# Reshaping a minibinder for flagellar protein FlgN

A histidine, with its polar, aromatic ring, stands out among the leucines on the helical surface we are about to explore. That surface belongs to our target, flagellar protein FlgN from Bacillaceae.

Here is the target sequence: MKSEKLIDTLNKLLALHQSLHKLGTQKTEVIKKGDIEALSSILKDENKHVMAINKLEEERKQQVMRLVSGHAIKGDEPTLTDVIEGLSSEEADKLVSLRDQLYTQLEELKSINTLNQELVYSSLQFVNYSLDLLMPRTQNMNYNKPTNKGQAEPVKRSVFDSKA

And here is our starting minibinder, 77 residues long: NEEVLEVILELLDNMLKQFRAQASLELQIAKDNGIDVDKVKKKIREFIEEYEEQKEELKEVLAKAKKKKKKKDDDED

Modelled complex:
């Protein structure tokens, strides 16, 4: 099959992204436990996955360019549609399926990474309080704030002066 | 707690590396689906900038914590 290498590369990318998502869910649990050693270990595994993804992404780009090099392409850069025009119906269906699965995995990975970032930020506020430091939480991005708003006025400050 | 801050810095750095590693594939899929590529590029850039800002803020907190610890050690002489 002309697209065999590309299909193989996309399958490997999909597996790596699925594995990253699993590491992301494990990361959520170790952040909640405050298990710094386990977190550090997961981060090392994640870095290895990113290195492999970078290598496979370079291979994917080259394989796409090779598959379209004998064909007229519409636009400035080749797309999956450009690759499919030179392929059998079976190969085209497989590539579209892999693309759709990769899109889903990218969205799921963004979601778990966002959750983990928010958990870390909440934990960081606790650490900053312990270090007698304040970290500004000013945002200029269009995303949801942490949802710690279950109470209209959660604590009336009891005036107990620790210096007394 | 310096260990905690350093591991959190590594976490943010790994998230940035993931976003950058996935950017090319995400943009190609957007183009295939007729999605505005410039809009997707802008969102990726904003995402990276937000995490870079958080990383820089954490570095300042870590530097401040190290300075405070050094000052405490000097006072105990």
């Amino acid at each position: 099959m002309k697209s065999e290498k590309l299909i193989d590369t996309l399958n490997k990318l999909l597996a790596l992204h699925q594995s990253l998502h699993k590491l992301g869910t494990q990361k959520t649990e170790v952040i909640k436990k405050g298990d710094i050693e386990a977190l550090s270990s997961i981060l090392k595994d994640e870095n290895k996955h990113v290195m492999a993804i970078n290598k496979l992404e370079e291979e994917r780009k080259q394989q796409v360019m090779r598959l379209v090099s004998g064909h007229a392409i519409k636009g400035d850069e080749p797309t999956l549609t450009d690759v499919i025009e030179g392929l059998s119906s079976e190969e085209a269906d497989k590539l579209v399926s892999l693309r759709d699965q990769l899109y889903t995995q990218l969205e799921e990975l963004k979601s778990i990474n966002t959750l983990n970032q928010e958990l870390v930020y909440s934990s960081l506020q606790f650490v900053n309080y312990s270090l007698d430091l304040l970290m500004p939480r000013t945002q200029n991005m269009n995303y949801n704030k942490p949802t710690n708003k279950g109470q209209a006025e959660p604590v009336k400050r009891s005036v107990f002066d620790s210096k007394a | 707690n310096e260990e905690v801050l350093e591991v959190i810095l590594e976490l943010l750095d790994n998230m940035l590396k993931q976003f950058r590693a996935q950017a090319s594939l995400e943009l190609q899929i957007a183009k295939d689906n007729g999605i505005d590529v410039d809009k997707v590029k802008k969102k990726i850039r904003e995402f990276i900038e937000e995490y870079e800002e958080q990383k820089e803020e954490l570095k300042e907190v870590l530097a401040k914590a190290k300075k405070k610890k050094k000052k405490k050690d000097d006072d105990e002489d």

All structures and binding outcomes here are computational estimates, and none has been measured. We compare each design with the parent sequence, meaning the best one so far.

## L11A, Q18S and Q54E

We begin with three substitutions. On binder helix 1, L11 rests against target L39, L43 and V120, while Q18 touches target L20 and V50 and hydrogen-bonds to N113. On helix 2, Q54 hydrogen-bonds to target Q117.

Predicted affinity falls. Alanine reaches only L43, and serine hardly meets the target, whereas glutamate keeps the Q117 bond. Lost packing on helix 1 is a plausible cause, though we cannot separate the three effects.

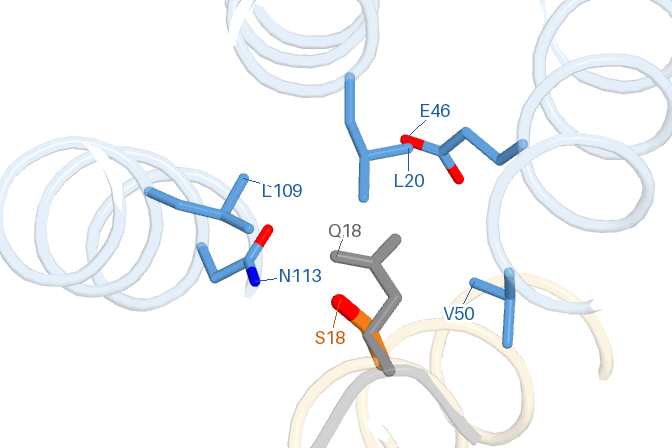
Q18S beside target L20, V50 and N113, with the old side chain gray, the new one orange and target residues blue. Dashes in these pictures mark polar contacts in a single prediction; the text goes by what most predictions agree on, which may be fewer bonds.

## I29L

Farther along helix 1, binder I29 lies against target R99 and Y103. Suppose we move its branch point by making it leucine.

The calculation is essentially indifferent, so the parent sequence stays. Leucine keeps both neighbors and adds target L102, suggesting that either hydrophobic shape fits.

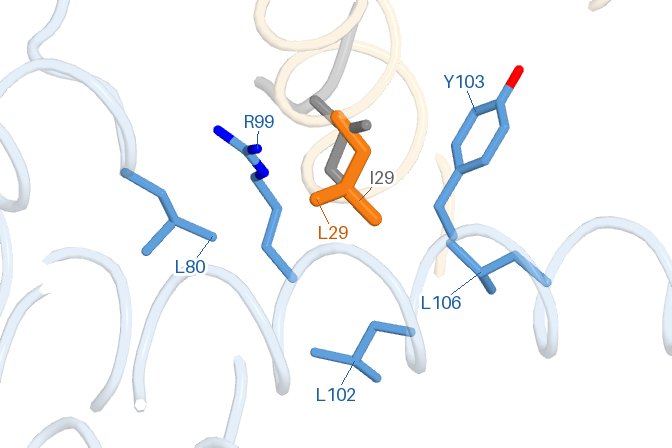
I29L with target R99, L102 and Y103.

## D32Q

Near the end of helix 1, binder D32 hydrogen-bonds to target T79 and the backbone of L80, and touches R99. Glutamine makes it longer and neutral.

This design is strongly disfavored by the calculation. Glutamine bonds to target R99 but loses both original hydrogen bonds. A short carboxylate is well suited to accepting bonds from hydroxyls and backbone amides where a target loop enters a helix, and glutamine probably cannot reproduce that fit.

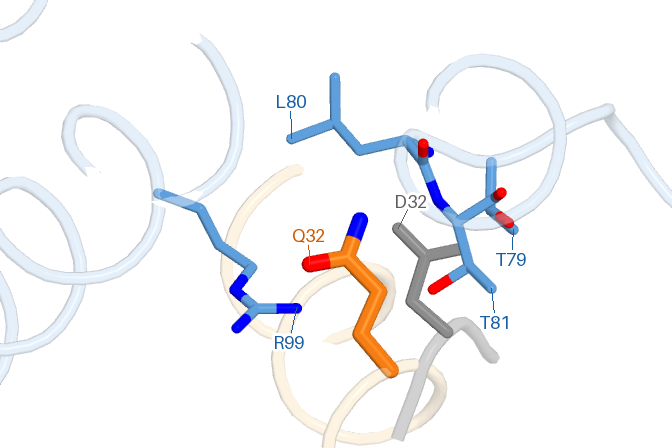
D32Q with target T79, L80, T81 and R99.

## E10L, I29V and K31R

Now take three helix 1 positions together. Binder E10 touches target L43, I29 meets target R99 and Y103, and K31 lies against target T79 while bonding to the E77 backbone.

The calculation disfavors the combination. Leucine keeps L43, but valine loses R99 and arginine only grazes its neighbors. The binder also shifts, and its D32 lets go of target L80. A loosened helix end may be responsible, but no single substitution can be blamed.

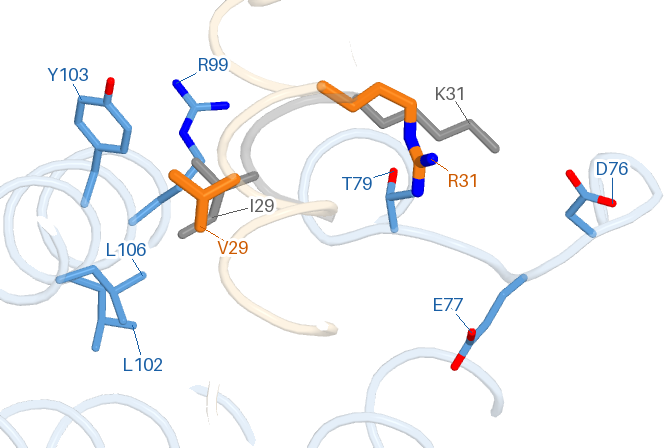
K31R and I29V with target E77, T79, R99 and Y103.

## K64R

Over on helix 2, binder K64 has no consistent partner on the target. We exchange it for arginine.

Predicted affinity holds about level, and lysine stays. Arginine does form a salt bridge with target D132 and hydrogen bonds to N128 and the L131 backbone. Perhaps these only repay the cost of shedding water and immobilizing a long side chain.

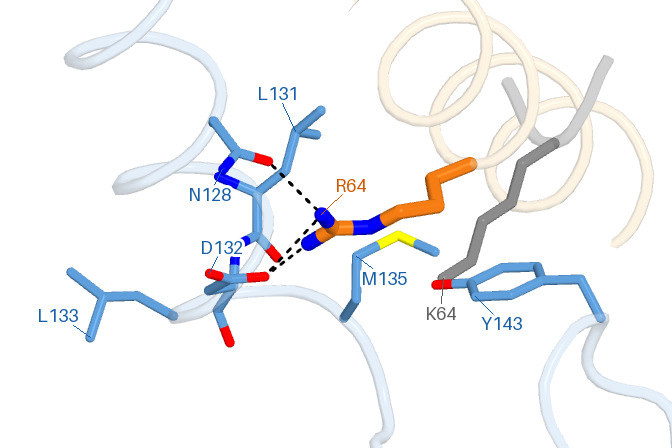
K64R with target N128, L131 and D132.

## K17D

What about reversing a charge? Binder K17, on helix 1, just brushes target N47 and V50.

The prediction hardly moves, leaving the parent sequence in place. Aspartate only skims V50, while binder N14 trades its bond to the target L43 backbone for one to N47. Position 17 seems too peripheral for its charge to matter much.

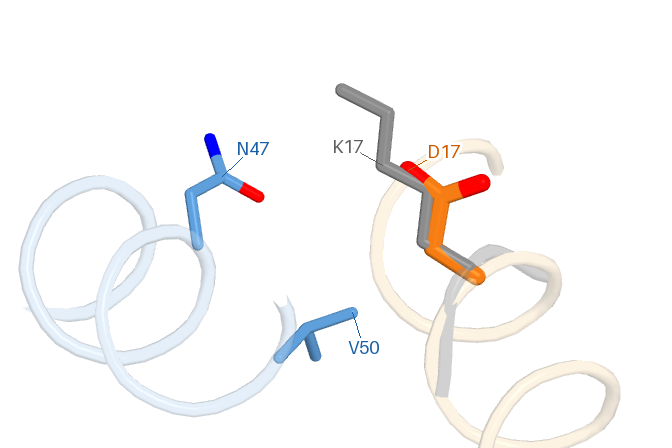
K17D with target N47 and V50.

## F19W, K31R and D32V

Binder F19 makes only glancing contact with target N113. We enlarge it and also replace K31 and D32, which hydrogen-bond to the target stretch from E77 to L80.

Predicted affinity falls sharply. Tryptophan reaches target K110 and N113, but arginine and valine make none of the old hydrogen bonds. Given D32Q, the missing aspartate is our leading suspect, although this design does not isolate it.

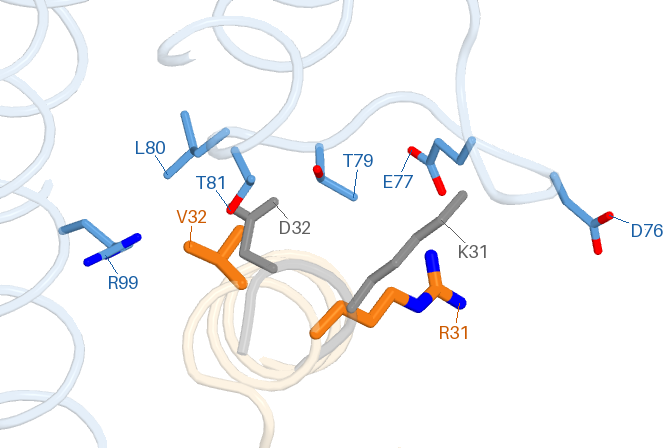
D32V and K31R with target E77, T79, L80 and R99.

## I8F

Early in helix 1, binder I8 sits against target V120 and L124. Phenylalanine puts a larger, flat side chain there.

The calculation favors it, and I8F enters the parent sequence. The ring keeps V120 and exchanges L124 for target L39 and S123. It probably fills the hydrophobic space between two target helices more completely. Other contacts appear too, including binder E57 against target L124.

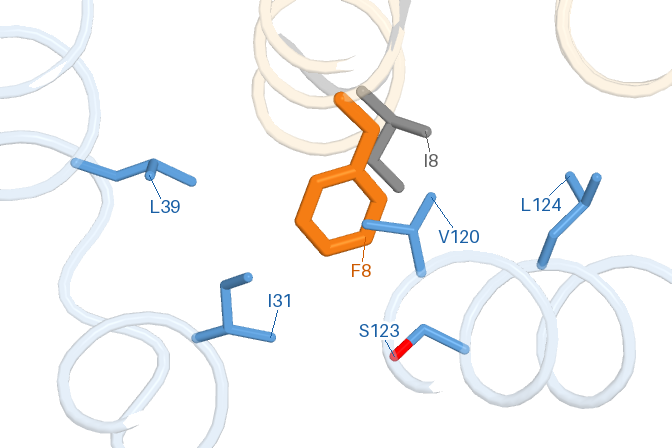
I8F with target L39, V120, S123 and L124.

## L11S

One turn along, binder L11 now nestles among target I31, L39, L43 and V120. Serine offers a small polar group instead.

Here predicted affinity falls, so we keep leucine. Serine gains a hydrogen bond to target K27 but retains only L43 of those four neighbors. In this setting, the bond apparently cannot replace the lost hydrophobic packing.

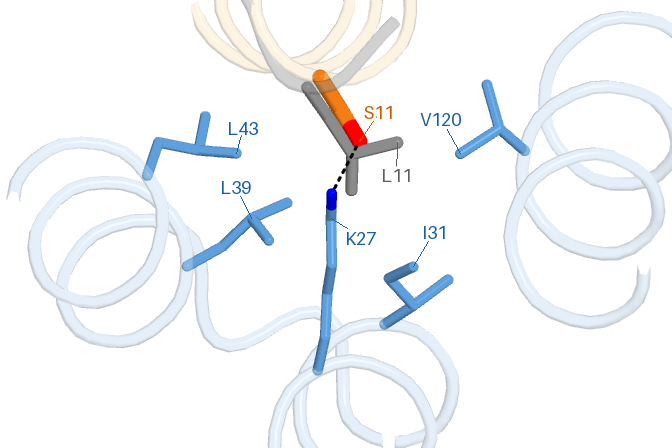
L11S with target K27, I31, L39, L43 and V120.

## Q18N, D32P and Q54G

These substitutions span three hydrogen-bonding sites: binder Q18 with target N113, binder D32 with target T79 through T81, and binder Q54 with target Q117.

The design is heavily disfavored. The calculation cannot place the binder reliably, so we have no new contacts to inspect. Proline and glycine both remove polar side chains and tend to destabilize helices, and either effect could contribute.

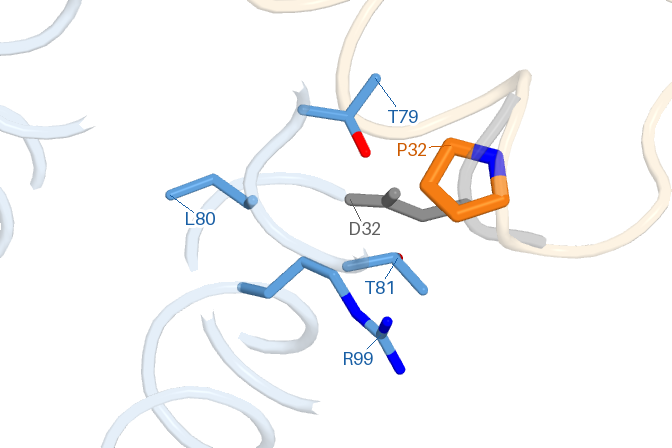
D32P with target T79, L80, T81 and R99.

## Q54Y

Let us change binder Q54 alone, to tyrosine. The glutamine bonds to both the side chain and backbone of target Q117 and leans on Y121.

Predicted affinity drops. Tyrosine touches both residues but hydrogen-bonds to neither, and binder E50 loses its own bond to Q117. This spot appears to value well-placed polar groups over aromatic bulk.

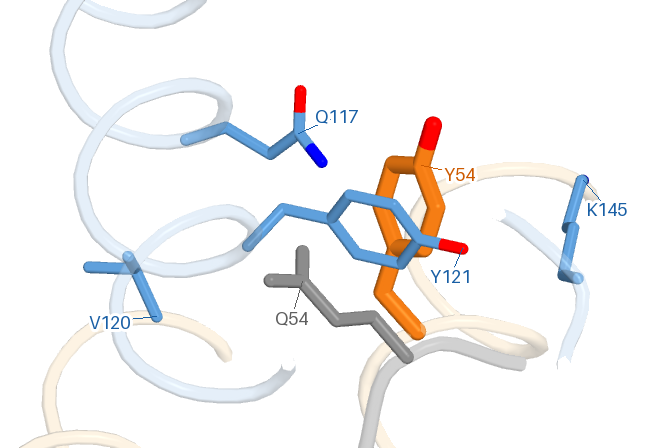
Q54Y with target Q117 and Y121.

## A21L

Midway along helix 1, binder A21 is just within reach of target V50, I53, N54 and E57. What happens with leucine?

We see a large fall in predicted affinity. Leucine contacts V50, I53 and N54, but farther along, binder L25, Q28 and K31 lose contacts with target R60, P78 and T79, respectively. The extra bulk may wedge that end of the helix away.

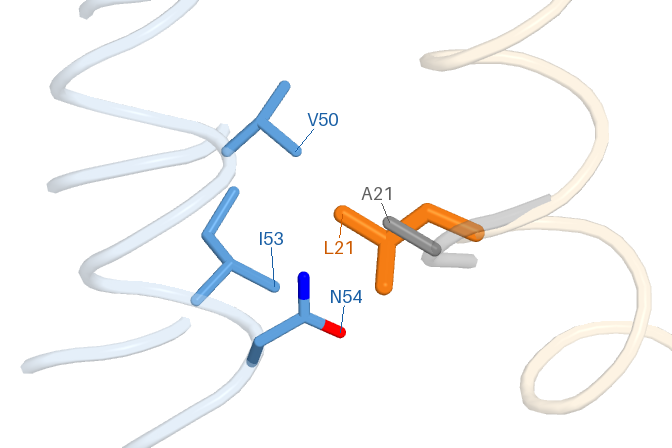
A21L with target V50, I53 and N54.

## V7L, Q18Y and K64R

Binder V7 touches target I36 and L39, and binder Q18 still meets target L20, V50 and N113. In the current parent sequence, K64 engages target N128, L131, D132 and M135.

Predicted affinity rises, and all three substitutions are carried forward. Leucine extends to target S40 and L43. Tyrosine hydrogen-bonds to target H17, our opening histidine, and lays its ring among L20, V50, I53 and L109. Arginine keeps L131 and the D132 salt bridge. Since K64R alone made little difference earlier, fuller packing at positions 7 and 18 is the likelier explanation, though we cannot divide the credit.

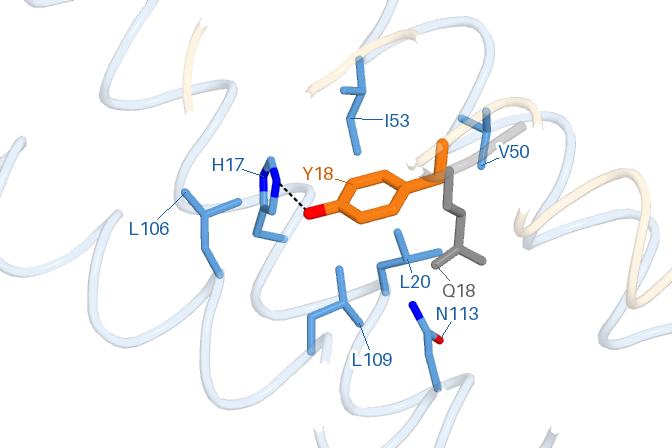
Q18Y with target H17, L20, V50, I53 and L109.

## L58T

Back on helix 2, binder L58 rests on target L124. Threonine is smaller and more polar.

The calculation has no clear preference, and we retain leucine. Threonine still reaches L124, so a modest contact may be all this position needs.

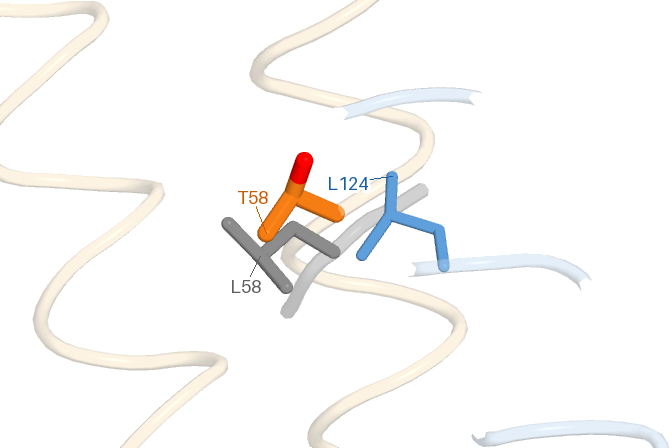
L58T with target L124.

## Q28T

Binder Q28, late in helix 1, hydrogen-bonds to target R60 and the P78 backbone, and touches T79. We shorten it to threonine.

Predicted affinity is about unchanged, and the parent sequence stands. Both hydrogen bonds disappear, leaving only the T79 contact. The contacts do not explain why that costs so little.

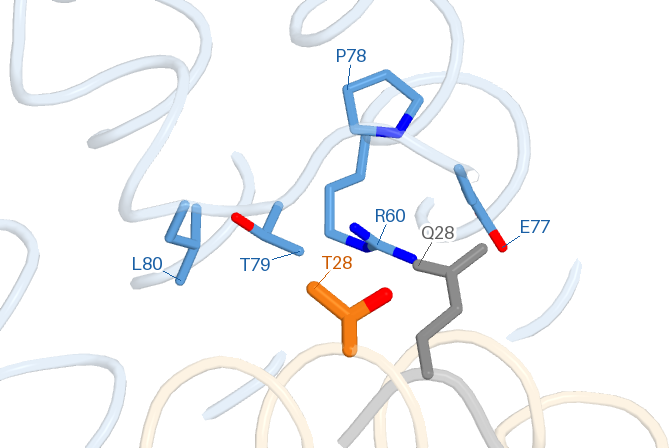
Q28T with target R60, P78 and T79.

## L11S, L12F and F19G

Binder L11 now lies against target K27, L43 and V120. On the same helix, L12 has no lasting target contact, and F19 grazes target N113.

Together, the substitutions come out roughly neutral in the calculation and are not adopted. Serine again bonds to K27, the new phenylalanine reaches V120, and glycine has no regular partner. The ring may replace packing lost at position 11, but the parent sequence has also changed since we tried L11S alone.

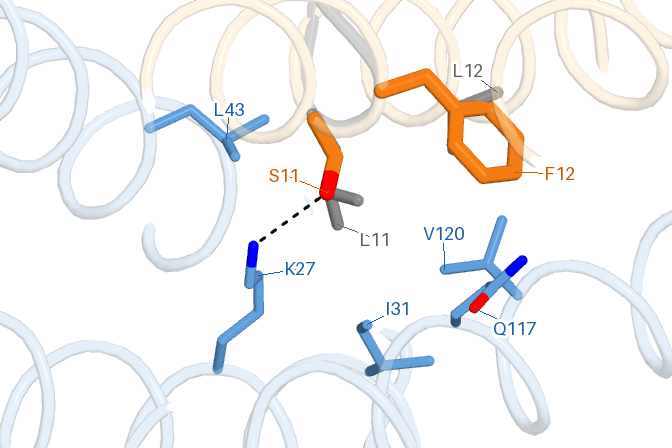
L11S and L12F with target K27, L43 and V120.

## Q22N, L58K and K67W

On helix 1, binder Q22 touches target H17. On helix 2, L58 meets target L124, while binder K67 has no stable partner.

This combination is disfavored by the calculation. Asparagine bonds to H17 and touches target L106, lysine scarcely reaches L124, and tryptophan finds no lasting contact. The binder shifts, drawing its F8 away from target I31 and S123 toward Y121 and L124. That repositioning may be the cost, but we cannot assign it to one substitution.

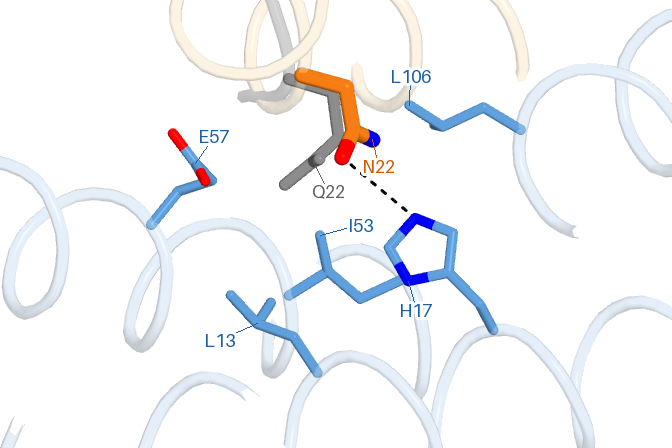
Q22N with target H17 and L106.

## I8F, V7L, Q18Y and K64R together

The best design overall carries these four substitutions, and its predicted affinity is far above that of the start. Its interface is modelled with confidence.

Its sequence is: NEEVLELFLELLDNMLKYFRAQASLELQIAKDNGIDVDKVKKKIREFIEEYEEQKEELKEVLARAKKKKKKKDDDED

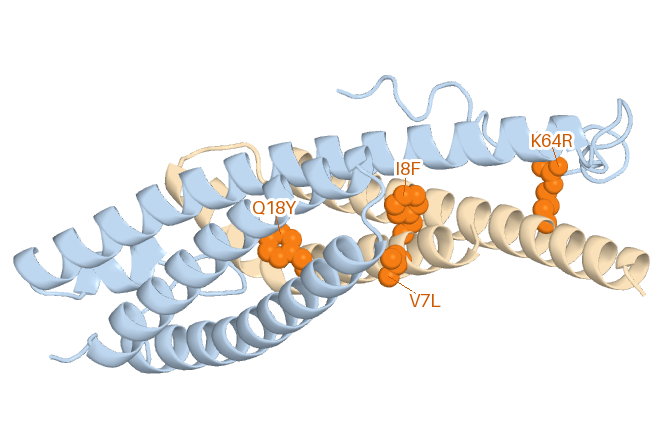
The whole final complex, with the target pale blue, the binder pale orange and the substituted side chains as orange spheres.

So what does FlgN want from a binder? The predictions favor generous hydrophobic packing early in helix 1: phenylalanine at position 8, flanked by leucines at 7 and 11, against target L39, L43 and V120. They also favor the combination that places tyrosine at 18, with its ring on hydrophobic residues and a hydrogen bond to target H17.

Elsewhere, they favor a small alanine at binder position 21, aspartate at 32 to hold the target around T79 and T81, and glutamine at 54 to bond with target Q117. Binder positions 17, 28, 29, 58 and 64 each tolerate the single substitution tried there.

The changes to avoid, by these predictions, are adding bulk at 21, replacing the aspartate at 32, putting tyrosine at 54, and shrinking 11 without supplying packing nearby.